Interviewer: The target is dynactin subunit 5 from Dothideomycetes.

Target sequence: MSRPTARKAAPKGEYIETDSGNKVSRRSAITGTANITLGGRTVIMADVVLRGDLHPTRAVPSSSGKEVTPTSISIGRCTVISTGSVIKPPSRISRGQTHYYPMKIGDNVFVGPNCTISAISISSHVHIGANVTIHPFALIKENVKILPNTVVPANMVISSGSVVGGRPARIVGEVGEGWGVSGGGAGTGLGVGGGSEEKWVEGGDLRELVRSIK

Starting minibinder: GEEEEFLEFFLSSEEVREFFLELMELLAEKYGAENAFEKIEKYMKRNGLSFEDMYILIEAMPPDILLENIQ

This is the structural model for those sequences.
Amino acid sequence: MSRPTARKAAPKGEYIETDSGNKVSRRSAITGTANITLGGRTVIMADVVLRGDLHPTRAVPSSSGKEVTPTSISIGRCTVISTGSVIKPPSRISRGQTHYYPMKIGDNVFVGPNCTISAISISSHVHIGANVTIHPFALIKENVKILPNTVVPANMVISSGSVVGGRPARIVGEVGEGWGVSGGGAGTGLGVGGGSEEKWVEGGDLRELVRSIK
Amino acid sequence: GEEEEFLEFFLSSEEVREFFLELMELLAEKYGAENAFEKIEKYMKRNGLSFEDMYILIEAMPPDILLENIQ
Repeated sequence: MSRPTARKAAPKGEYIETDSGNKVSRRSAITGTANITLGGRTVIMADVVLRGDLHPTRAVPSSSGKEVTPTSISIGRCTVISTGSVIKPPSRISRGQTHYYPMKIGDNVFVGPNCTISAISISSHVHIGANVTIHPFALIKENVKILPNTVVPANMVISSGSVVGGRPARIVGEVGEGWGVSGGGAGTGLGVGGGSEEKWVEGGDLRELVRSIK
Repeated sequence: GEEEEFLEFFLSSEEVREFFLELMELLAEKYGAENAFEKIEKYMKRNGLSFEDMYILIEAMPPDILLENIQ
């Protein structure tokens, strides 16, 4: 039996850190890395699958000298993709061929564990609970909360400020005032985070959450 | 006005111009030509959609599905 366990467990941390401060788990399954953009200070946790190999095949725009670099997945800054989640670009079948579309995930997005996400666009300050499925071509505007165990059907557009839940997803409420505002400490008068000394809140600035993840 | 700015934005894009015109034709057929822009405008306001968001939808979503959403 081969070891040395000590050599495998020697001071390699869980995360590979990039120059822009991203933390990518050594246990993540990232394919097509040339087609993936991370905005910085973004965390990709263990067992996350990013399918960057699924990139667009559409014709390049006709502008002179302008080459369209195949982008598959764009993820913004201060975004956290939690353990076991799968990020897979949406696709359509046309004349028997599969065509993939680039997907974008914005800044300060929290994706809970064990989600499957094929949205065309997720805007900033979106909080996605555990065990959520987002079917292809859903478009999620900013300041949205998606409750745990929700199934967002294909092509659904979720407007800014919505709280959605259910299978299939329904709008069940609106996020509170101060959603997207970080540091809701006692001195600010904002209700998000309840005035506590919490370093991060749902829908807020996730820099402190990212910093805390080792 | 705002309608003219909207039309210029989408008609100036070679990538989505044909898809946009198809959508506008479907809207005009269903709701009348004089109401087509108003339907899109209400849909965008209702969902907080920018011109960029509509660009994404027009490029990625079959016109009949997008038409159903716009109601």

All structures and effects on binding discussed here are computed predictions, not laboratory measurements.

What happens with the binder mutations S12K, L67A and N69M?

Designer: Predicted affinity falls sharply. In binder helix 5, N69 donates a hydrogen bond to the backbone of target N155, which methionine's side chain cannot do. Binder S12 in helix 1 and L67 in helix 5 have no lasting target contacts. The variant cannot be placed reliably, and the three effects are inseparable here. The starting design remains the parent, the one we build on.

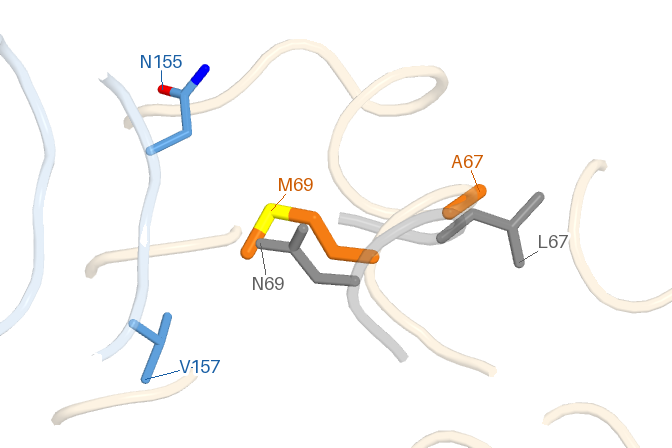
Binder N69M and L67A with target N155 and V157, showing old side chains in gray, new ones in orange and target residues in blue. Only one of the repeated predictions is pictured each time, with dashes for its possible hydrogen bonds; the description keeps to bonds found in a majority of the models.

Interviewer: How about Y43L and N47H in helix 3, with D53Y in helix 4?

Designer: That is a much poorer predicted binder, with no dependable pose. In the parent, Y43 grazes target V157, N47 rests against target V157 and S159, and D53 forms a salt bridge with target K141. Losing that charge pair may hurt, though the other mutations could too.

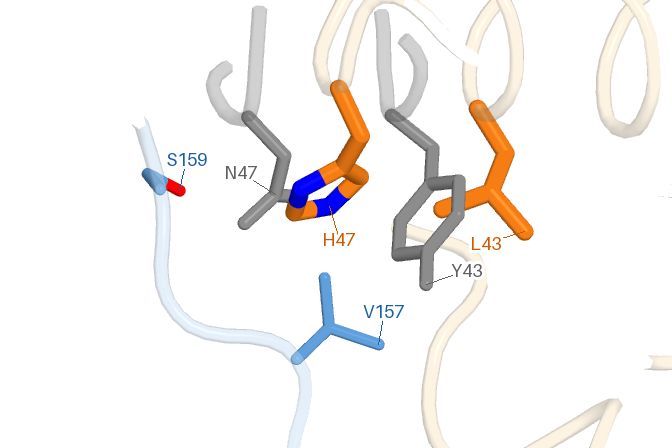
Binder N47H and Y43L with target V157 and S159.

Interviewer: What does A60Y do in helix 4?

Designer: It comes out far behind in the prediction. The alanine nestles against target Y101 and F137 while its backbone hydrogen-bonds to target R92. Tyrosine may be too bulky for that arrangement, though its own placement is uncertain.

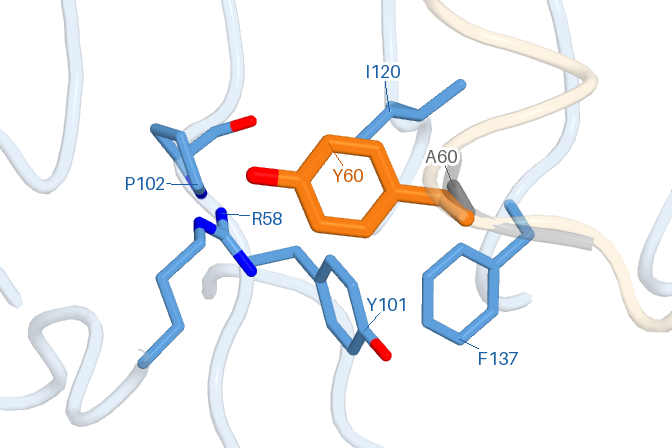
Binder A60Y overlaid on the parent's pose, with target Y101, P102 and F137.

Interviewer: And A60Q at the same spot?

Designer: It is predicted to bind far more weakly, again without a reliable pose. Both a flexible amide and an aromatic ring fare badly, suggesting limited room as this parent sits.

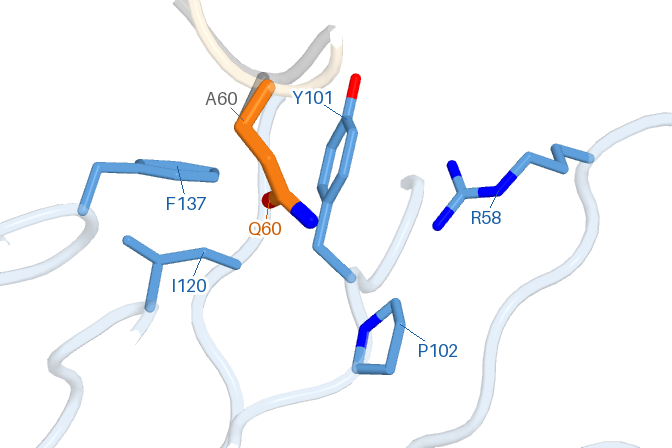
Binder A60Q overlaid on the parent's pose, with target Y101, P102 and F137.

Interviewer: What about I65Q in helix 5?

Designer: Predicted affinity falls. Isoleucine lies against target N155, and polar glutamine may replace that compact surface poorly. The variant's docking is too uncertain to confirm this.

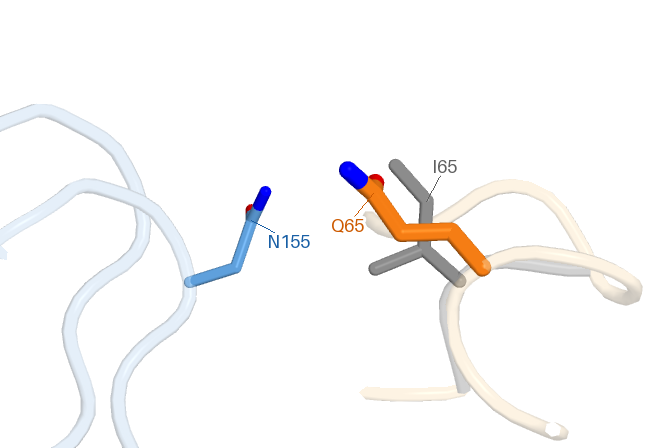
Binder I65Q with target N155.

Interviewer: How does N69M fare by itself?

Designer: It is predicted to destabilize the complex. No clear binding position emerges, and the lost hydrogen bond to the backbone of target N155 is a plausible cause. The setback is smaller than in the first step, so S12K or L67A probably contributes there.

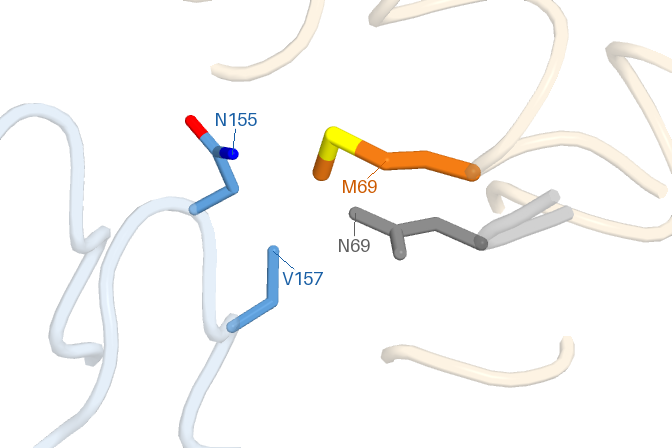
Binder N69M with target N155 and V157.

Interviewer: And E15A, in the loop after helix 1?

Designer: That comes out behind in the prediction. The glutamate has no persistent target contact and the variant has no trustworthy pose, so contacts don't explain it.

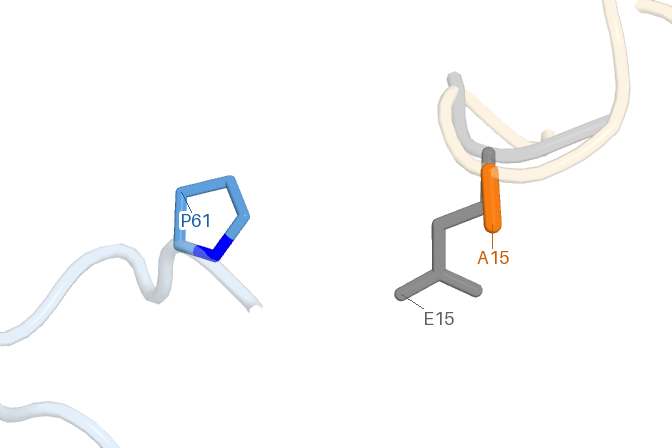
Binder E15A with target P61.

Interviewer: What happens when R46E, D53Q and I65N come together?

Designer: Predicted affinity falls steeply, and the docking becomes uncertain. Binder R46 in helix 3 only brushes target S159, but D53Q removes the charge that pairs with target K141, and I65N puts a polar group where isoleucine meets target N155. Both charge changes also make the binder's local electrostatics different, so no single cause stands out.

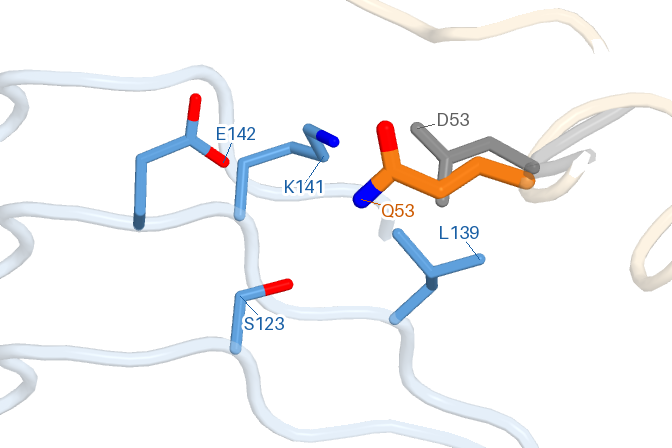
Binder D53Q overlaid on the parent's pose, with target L139, K141 and E142.

Interviewer: What does E59K do in helix 4?

Designer: Predicted affinity rises, and this becomes the parent. The glutamate only skims target Y101, while the lysine sits near target R58. Two positive charges should repel, so these contacts don't account for the gain.

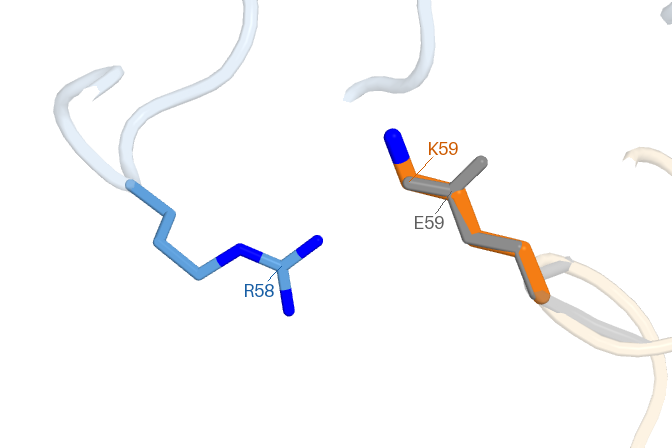
Binder E59K with target R58.

Interviewer: And I56Y, on the same helix?

Designer: It is a poorer predicted binder, so the parent stays. Isoleucine touches target I120, whereas tyrosine lies against target K104, I120 and S121 and hydrogen-bonds to the target backbone at P102, K104 and I120. But the binder shifts. It gains contacts with target R58, while binder L57 leaves target V157 and binder A60 loses target R92 and Y101. Those losses may outweigh the new bonds.

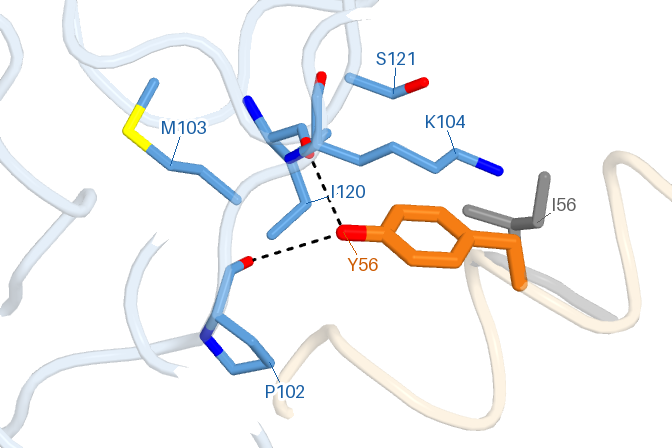
Binder I56Y with target P102, K104, I120 and S121, the parent overlaid on the new pose.

Interviewer: What if a step combines E15F, I56Y and A60Y?

Designer: The combination is predicted to bind more tightly, and all three carry forward. Binder position 15 goes from grazing target R58 to laying a ring against target P61, S62 and S63. Binder Y56 meets target K104, I120 and S121, with a hydrogen bond to the I120 backbone. Binder Y60 trades alanine's partners for target V60, P70 and P102, nonpolar surfaces that suit an aromatic ring.

The pose shifts, bringing binder F19 onto target P61 and binder P62 onto target Y101, while contacts such as binder L49 with target K141 disappear. Each tyrosine alone lowers predicted affinity, A60Y in a parent lacking K59, so the new seating may let them work together. No one mutation can take the credit.

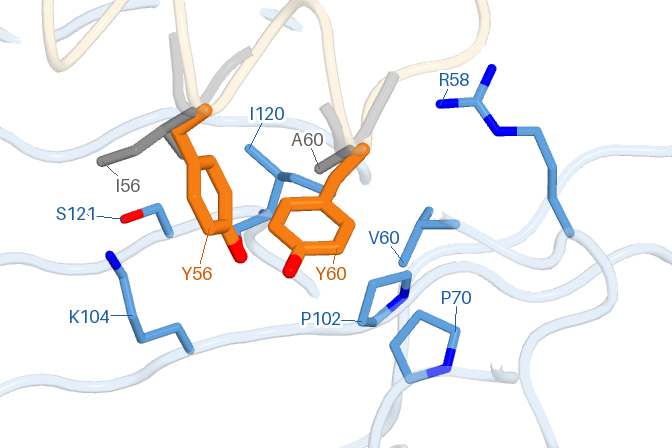
Binder A60Y and I56Y with target V60, P70, P102, K104 and I120, the parent overlaid on the new pose.

Interviewer: How about Y31F in helix 2, with L67A and E68N in helix 5?

Designer: This set comes out ahead in the prediction and becomes the parent. None of these positions holds a steady target contact before or after. An effect on the binder's own fold is possible, but the interface offers no explanation.

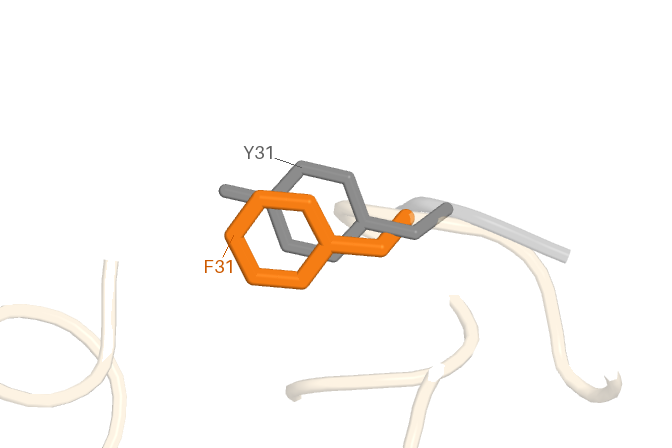
Binder Y31F, with no target residue near enough to draw.

Interviewer: What follows from F15W, Y56M and L57Y?

Designer: A large fall in predicted affinity, so they are dropped. Methionine lacks the ring and hydroxyl that binder Y56 presents to target I120. The other mutations enlarge side chains already in contact, binder F15 with target P61 to S63 and binder L57, in helix 4, with target L139. Crowding could contribute, but there is no reliable pose to check.

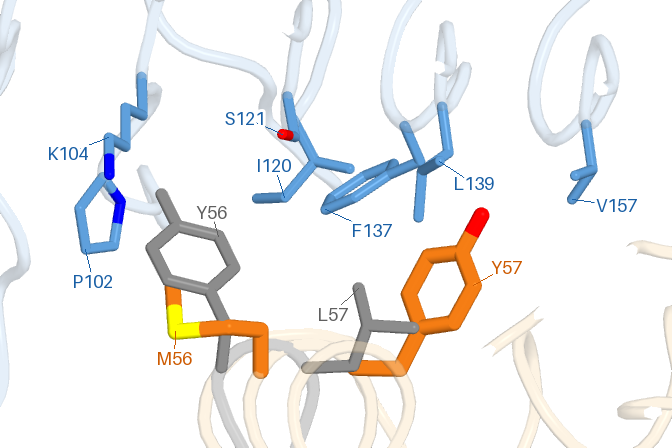
Binder L57Y and Y56M with target K104, I120, S121 and L139.

Interviewer: And F19Q in helix 2?

Designer: It is predicted to destabilize the complex greatly, so F19 stays. Phenylalanine lies across target R58, V60 and P61, while glutamine keeps no regular contact. Binder F15 moves from target S62 and S63 toward R58 and V60, and the backbone of binder K59 loses its hydrogen bond to target R58. The ring at 19 seems to cover a nonpolar patch and keep nearby contacts in place.

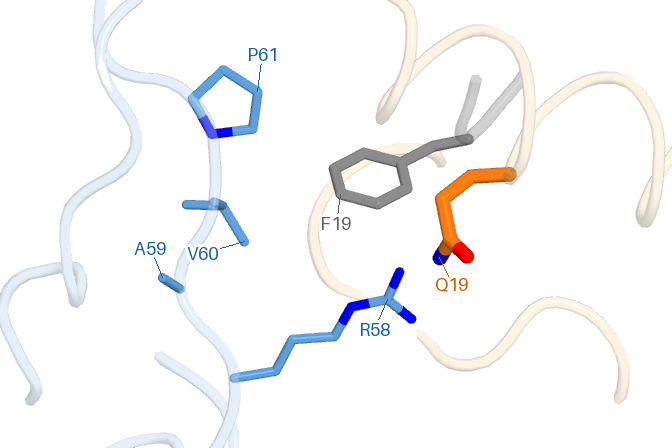
Binder F19Q with target R58, V60 and P61.

Interviewer: What does P63M do at the start of helix 5?

Designer: It gives a better predicted binder and is kept. Both residues merely brush target R58, so contacts leave the gain unexplained. Replacing rigid proline might let the backbone settle differently.

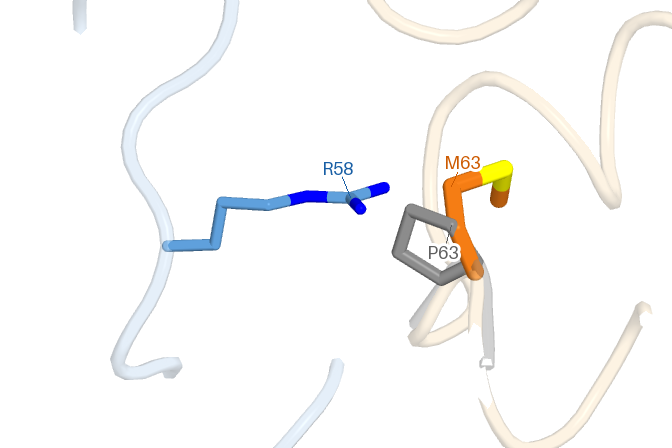
Binder P63M with target R58.

Interviewer: Which design is best overall?

Designer: The one carrying E15F, Y31F, I56Y, E59K, A60Y, P63M, L67A and E68N. It comes out far ahead of the start in the prediction, with a confidently modelled interface.

Its sequence: GEEEEFLEFFLSSEFVREFFLELMELLAEKFGAENAFEKIEKYMKRNGLSFEDMYYLIKYMPMDILANNIQ

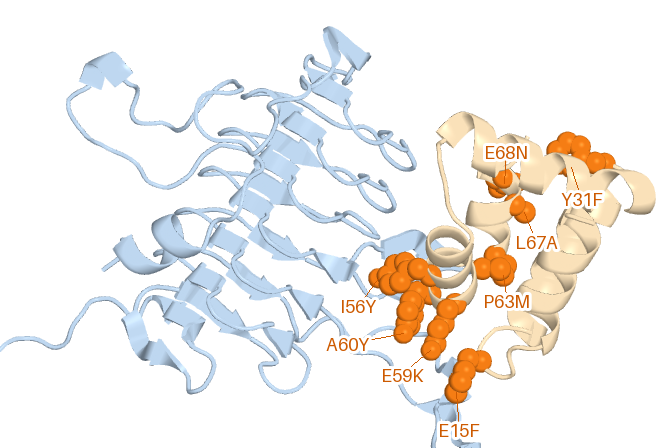
The whole final complex, with the target pale blue, the binder pale orange and side chains that differ from the start as orange spheres.

Interviewer: So what does this target want from a binder?

Designer: The predictions favor aromatic rings on its nonpolar patches. Binder F15 and F19 cover the target stretch from R58 to S63, with F19 best supported by a single mutation. Binder Y56 reaches target K104, I120 and S121, and binder Y60 meets target V60, P70 and P102. The tyrosines are favored when introduced together with F15, but not singly.

Around them, the modelled interface keeps an acid at binder 53 for target K141 and another at binder 64 for target R92. Nonpolar binder L57 meets target L139, while binder M61, P62 and I65 gather on target F137. Asparagines at binder 47 and 69 touch target V157 and N155, respectively. Lysine at binder 59 and methionine at 63 are also favored, for unclear reasons.

The predictions argue against glutamine at binder 19 and, in the starting design, against glutamine at 60 or 65, alanine at 15 and methionine at 69. Neutralizing binder D53 or enlarging F15 and L57 also looks risky, though that evidence comes only from combined mutations.